How does an antibody grip a surface made mostly of loops and polar side chains? The site on human RNA-binding protein 26 (RBM26) mixes lysines, an arginine, a glutamate and asparagines with a phenylalanine. Its polar groups are already well served by water, so a binder must repay them for the water it displaces.

The target sequence is: TKLELRKVPPELNNISKLNEHFSRFGTLVNLQVAYNGDPEGALIQFATYEEAKKAISSTEAVLNNRFIKVYWHRE

The starting design is an antibody Fv: VH: QVQLQESGAGLVKPSETLSLTCGVAGGSFSGYYWSWIRQPPGKGLEWIGEIYHSGSTNYNPSLKSRVTISVDTSKSQFSLKLSSVTAADTAVYYCAREGYSYFPSWGYFDYWGQGTLVTVSS VL: DIQMTQSPSILSASVGDRVTITCRASQSISSWLAWYQQKPGKAPTLVIYDASSLESGVPSRFSGTESGTEFTLTISSLQPDDFATYYCQQYDSYPLTFGQGTKLEIK

Predicted starting complex, target first:
Amino acid sequence: TKLELRKVPPELNNISKLNEHFSRFGTLVNLQVAYNGDPEGALIQFATYEEAKKAISSTEAVLNNRFIKVYWHRE
Amino acid sequence: QVQLQESGAGLVKPSETLSLTCGVAGGSFSGYYWSWIRQPPGKGLEWIGEIYHSGSTNYNPSLKSRVTISVDTSKSQFSLKLSSVTAADTAVYYCAREGYSYFPSWGYFDYWGQGTLVTVSS
Amino acid sequence: DIQMTQSPSILSASVGDRVTITCRASQSISSWLAWYQQKPGKAPTLVIYDASSLESGVPSRFSGTESGTEFTLTISSLQPDDFATYYCQQYDSYPLTFGQGTKLEIK
């Protein structure tokens, strides 16, 4: 249910911006910026797997930047 | 099989607006980014900009003050307008689809139109 | 803007030769690089994406490799159909940029 973002420009890596984009796919239960000490990283957690799958399967650019990378999070 | 076809006037006068349309057939229009790319005769390729089916755009900063890209999803078409043209805008104009893969592999062009020459001349 | 510099500008070779074309990025672009083939009067066609992945339908004699900011397209045994101009293109960041091209000519 967790997605990890990489290469988020630091000026856009904030709760408000990320919530605006990702809440369209479902209910967010956790959202962390600068994840794991990476100023360009973030963690997005949805309430369900299906919501997370919808988000990672979208071809629409995160924050209108197609080079922000989205991964399934590994525990 | 996705097929892209450019159309529009091949001759444009200086200071006027270049206008082209790309029709997309044989595949899904939704869910992809669509680009315009140009190539002056005998020269290299320059990315102009892209559009998503929702209308979201990104433009090459070198051209963005003069470029408008738009989309008509009901017709599976997207278009380019380039204002205030000069001889430097003479080029073959291509439309192209950006490739999509499951893991973050975006921004390369897997299908191209045949290209259309637009000449800017008095 | 990320500049992509190709070398050589022109390469003369014979059928059967192994040829190598190089593309250097002005900064790190990870593996986000594509190679295109363009024949006179035709649109470019995709050969390699993600630096080393072969596009469907492209002959296996084409391959791509990377080392740091340097990317290489190799044709292991040149065929008549391979004489064309080749372009690299980065997609790590906006704007998307191409190399200036390498013309591969028959000797």

The prefixes H: and L: mark the antibody's heavy and light chains, and residues without a prefix belong to the target. Numbering runs sequentially along each chain. All structures and binding changes here are a computational model's predictions, not experimental observations. At the outset, the model cannot place the antibody on the target with confidence.

## H:Glu98 and L:Asp50

What happens if we change H:Glu98 to Leu and L:Asp50 to Glu? Predicted binding stays just as poor, so we keep the starting design. One mutation removes a charge from CDR-H3, and the other lengthens an acidic side chain in CDR-L2. Neither design docks reliably, leaving no contacts to compare.

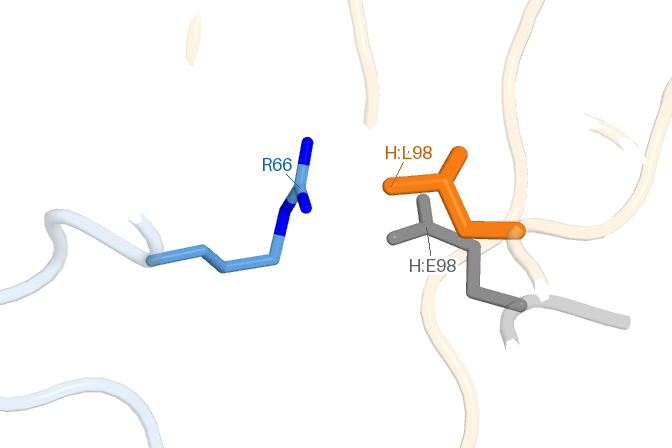
H:Glu98 to Leu is shown with Arg66, with the old side chain in gray, the new one in orange and the target in blue. Each close-up shows one of several predicted models, with close polar atoms joined by dashes; the text goes by what most predictions agree on, which may be fewer bonds.

## H:Glu98 alone

And H:Glu98 to Leu by itself? It is predicted to make no difference, and the starting design stays. Trading a carboxylate for a hydrocarbon of similar size is not enough to define a binding position.

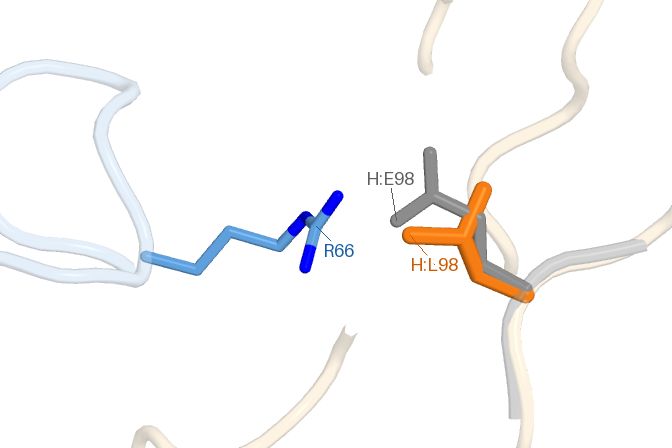
H:Glu98 to Leu is shown with Arg66, the old binder overlaid on the new pose.

## H:Gly31 and H:Asn58

What do you expect from H:Gly31 to Arg with H:Asn58 to Gln? The pair leaves predicted binding equally poor and is dropped. CDR-H1 gains a positive charge and CDR-H2 a longer amide, but the antibody's placement remains uncertain.

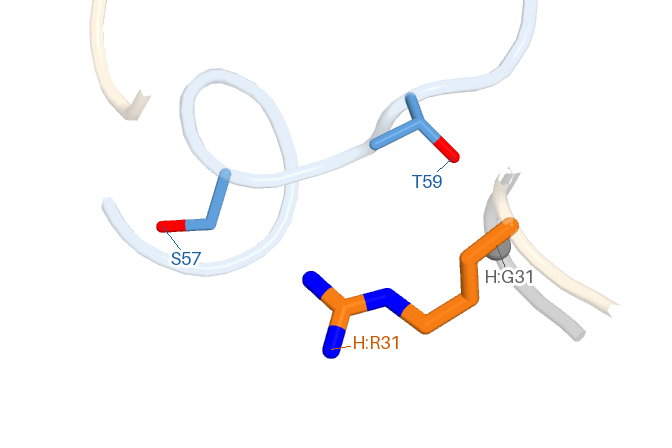
H:Gly31 to Arg appears with Ser57 and Thr59.

## H:Glu98 and L:Gln27

Suppose we combine H:Glu98 to Leu with L:Gln27 to Arg: what then? Binding is predicted to be as poor as before, yet this variant becomes the best design so far and both mutations carry forward. With no dependable interface, we have no evidence that the new CDR-L1 arginine finds a partner.

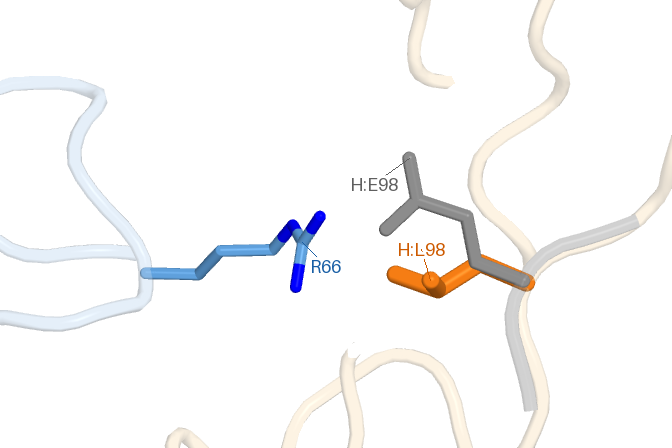
H:Glu98 to Leu is drawn with Arg66, the old binder superimposed on the new pose.

## L:Arg27 and L:Ser30

How does CDR-L1 respond to L:Arg27 to Gln plus L:Ser30 to Asp? No change in binding is predicted, and neither mutation is kept. The loop becomes more negative, which might seem to suit a site with several basic residues, but no convincing complex emerges.

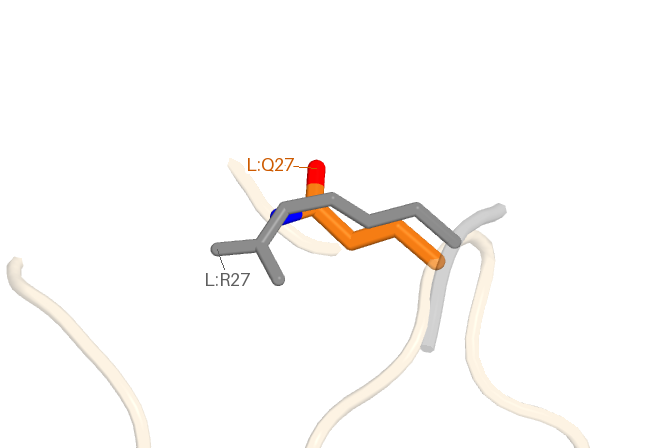
L:Arg27 to Gln is shown with no target residue close enough to draw.

## H:Tyr102 and L:Arg27

What about H:Tyr102 to Gly together with L:Arg27 to Gln? This variant is predicted to improve binding slightly. It becomes the best design so far, differing from the start only by H:Leu98 and H:Gly102. Glycine removes a bulky ring and gives the CDR-H3 backbone more freedom, but the docking is still too uncertain for contacts to explain the gain.

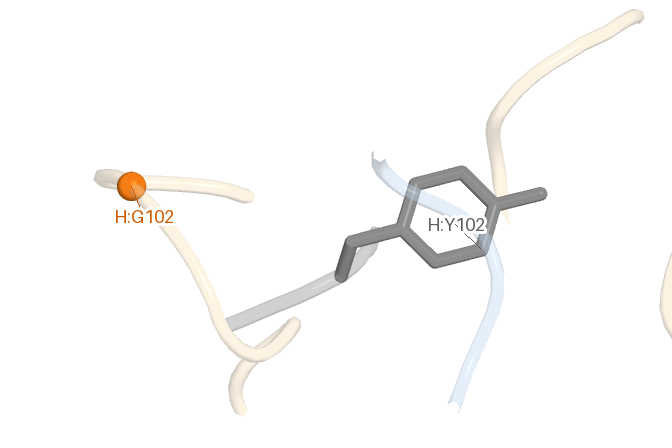
H:Tyr102 to Gly is shown with the old binder overlaid on the new pose and no target residue nearby.

## H:Gly102 and H:Phe103

Where do H:Gly102 to Tyr and H:Phe103 to Ile take us? They are predicted to impair binding and are discarded. In effect, an aromatic ring moves one place along CDR-H3 and a branched side chain fills its old position. Without a reliable complex, we cannot tell which change matters.

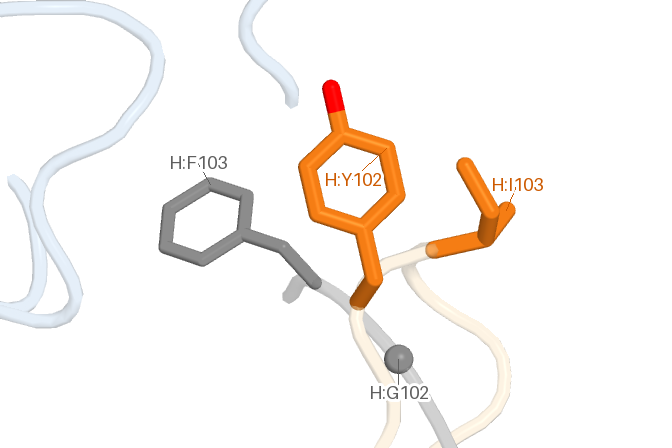
H:Gly102 to Tyr and H:Phe103 to Ile appear with the old binder overlaid on the new pose and no target residue nearby.

## H:Gly102 and L:Ser30

What if H:Gly102 to Tyr comes with L:Ser30 to Tyr instead? The prediction is impaired binding, so the best design so far stands. Two small residues become large aromatics, and no trustworthy contacts account for the loss. H:Tyr102 is common to this variant and the previous one, but neither tests it alone.

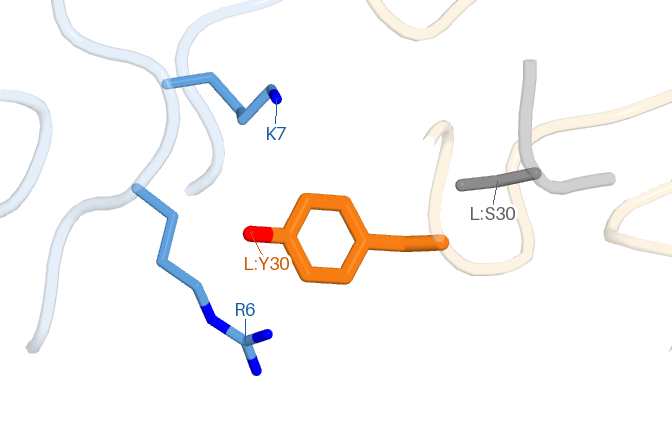
L:Ser30 to Tyr is shown with Arg6 and Lys7.

## H:Tyr33, H:Phe103 and L:Tyr94

How does the design take H:Tyr33 to Ile, H:Phe103 to Ile and L:Tyr94 to His all at once? Together they are predicted to impair binding, and none carries forward. Each replaces a broad aromatic side chain with a smaller one, perhaps sacrificing packing surface. That remains a guess, since neither design has a settled position on the target.

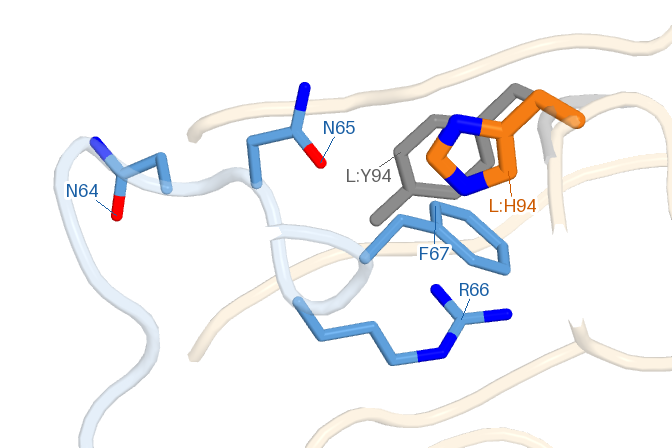
L:Tyr94 to His is drawn with Asn64, Asn65, Arg66 and Phe67.

## H:Leu98 and L:Ser93

What follows from H:Leu98 to Gly with L:Ser93 to Arg? The pair is predicted to improve binding, and both mutations enter the best design so far.

Where the placement was uncertain, we now have an interface to read. H:Gly98 makes a backbone hydrogen bond to Arg66, and losing the leucine side chain may give that arginine room to approach. In CDR-L3, L:Arg93 forms a salt bridge with Glu40, although it also lies near the like charge of Lys7. Both mutations offer plausible benefits, and this variant cannot divide the credit.

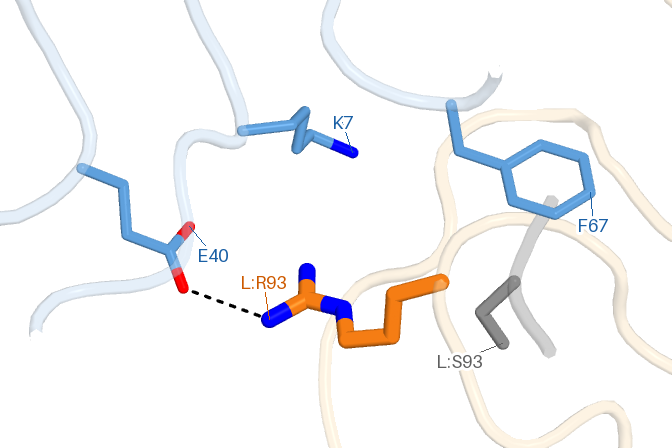
L:Ser93 to Arg is shown with Lys7, Glu40 and Phe67.

## H:Gly98, H:Gly102 and L:Arg93

What would you predict for H:Gly98 to His, H:Gly102 to Tyr and L:Arg93 to Ser? This combination is predicted to impair binding, though with some doubt, and is set aside.

Beforehand, H:Gly98 bonds to Arg66, H:Gly102 grazes Thr59 and L:Arg93 pairs with Glu40. Afterward, the model can no longer dock the antibody reliably. Added bulk in CDR-H3, the missing positive charge, or both could be responsible.

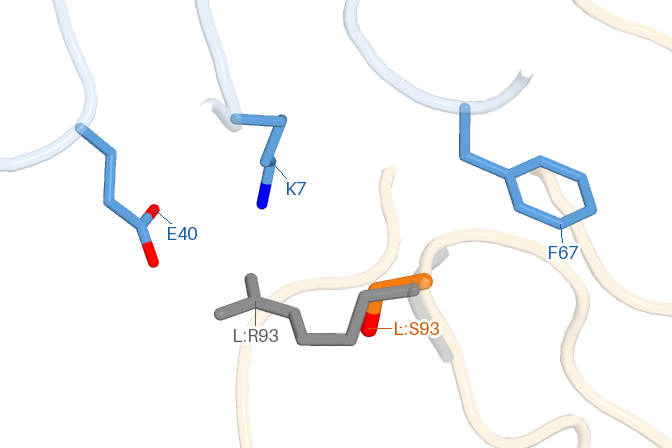
L:Arg93 to Ser appears with Lys7, Glu40 and Phe67.

## H:Ser105

What does H:Ser105 to Asp do in CDR-H3? It is predicted to improve binding and joins the best design so far.

The serine's hydrogen bond to Arg66 gives way to a salt bridge between the aspartate and Lys69, on a target strand. Elsewhere, H:Pro104 now rests against Lys69, L:Asp92 gains a backbone hydrogen bond to Lys7, and L:Arg93 no longer sits close to Lys7. This single mutation earns the credit, probably through its new charge pair and perhaps also through those wider adjustments.

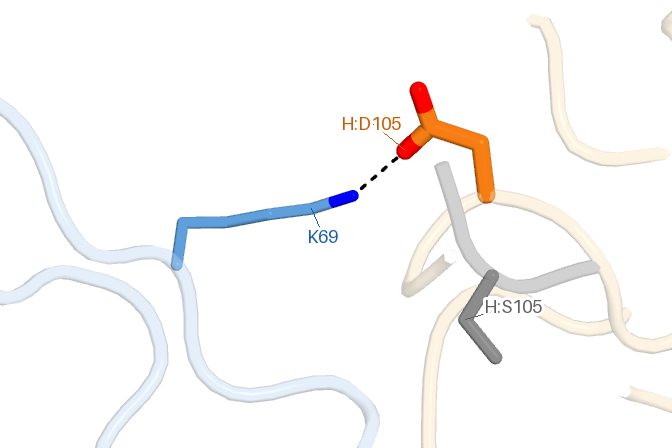
H:Ser105 to Asp is shown with Lys69, the old binder overlaid on the new pose.

## H:Gly102 and L:Arg93

How does this interface respond to H:Gly102 to Tyr with L:Arg93 to Ser? Binding is predicted to be impaired, so neither mutation stays.

The tyrosine lies against Thr59, which glycine only brushes, while H:Pro104 loses its contact with Lys69. In the light chain, the Glu40 salt bridge disappears and the serine merely skims Phe67. A short, neutral side chain cannot replace arginine's reach or charge, although this variant alone does not identify the cause.

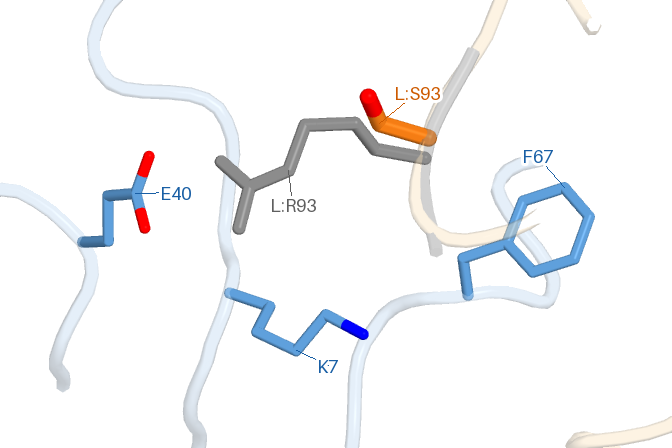
L:Arg93 to Ser is drawn with Lys7, Glu40 and Phe67.

## H:Gly102 alone

And H:Gly102 to Tyr on its own? Predicted binding is about the same, and the glycine is retained.

Again the ring turns a marginal contact with Thr59 into packing, and again H:Pro104 loses Lys69. These effects may cancel, or both may be small. The previous variant differs from this one only at L:93, so the comparison points to the missing arginine as the source of its loss. It also shows that this interface does not require glycine at H:102.

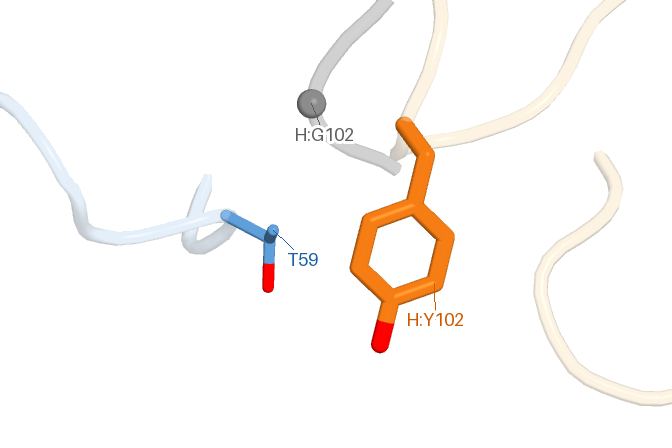
H:Gly102 to Tyr is shown with Thr59.

## H:Trp106

What comes of changing H:Trp106 to Thr in CDR-H3? The mutation is predicted to leave binding essentially unchanged and is not adopted.

The tryptophan makes a backbone hydrogen bond to Arg66, whereas threonine hardly reaches that residue. The H:Pro104 contact with Lys69 also goes. The contacts do not explain why these losses cost so little, though Arg66's other partners may suffice.

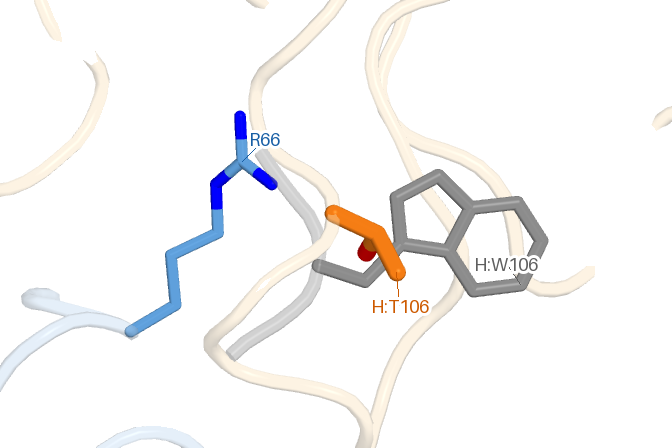
H:Trp106 to Thr is shown with Arg66.

## What the target asks of a binder

The best design overall carries H:Glu98 to Gly, H:Tyr102 to Gly, H:Ser105 to Asp and L:Ser93 to Arg. Together they are predicted to improve binding greatly over the start, with moderate confidence in the modelled interface.

Its sequence is: VH: QVQLQESGAGLVKPSETLSLTCGVAGGSFSGYYWSWIRQPPGKGLEWIGEIYHSGSTNYNPSLKSRVTISVDTSKSQFSLKLSSVTAADTAVYYCARGGYSGFPDWGYFDYWGQGTLVTVSS VL: DIQMTQSPSILSASVGDRVTITCRASQSISSWLAWYQQKPGKAPTLVIYDASSLESGVPSRFSGTESGTEFTLTISSLQPDDFATYYCQQYDRYPLTFGQGTKLEIK

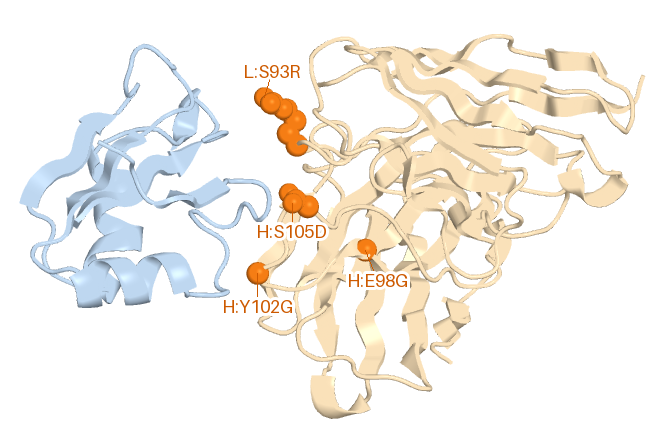
The whole final complex shows the target in pale blue, the binder in pale orange and the side chains that differ from the start as orange spheres.

The predictions favor matching the target's charges locally. The best-supported choices are an aspartate at H:105 for Lys69 and a long, positive side chain at L:93 for Glu40. H:Glu50 also forms a salt bridge with Arg66, and L:Asp92 with Lys7, though neither is varied here. Glycine at H:98 appears to suit backbone bonding to Arg66, but its contribution is never isolated.

Around these charges, the modelled interface uses aromatic and aliphatic packing: H:Tyr33 against Arg66, L:Tyr94 against Asn65 and Phe67, and L:Leu96 against Phe67. H:Thr57 and H:Asn58 add hydrogen bonds to Asn64. There is some latitude in CDR-H3, where H:102 accepts glycine or tyrosine and H:106 accepts tryptophan or threonine.

The predictions argue most clearly against serine in place of the charged residues at H:105 and L:93. More tentatively, because the evidence comes from combined mutations, they discourage adding bulk at H:98 or shrinking the aromatics at H:33, H:103 and L:94 together.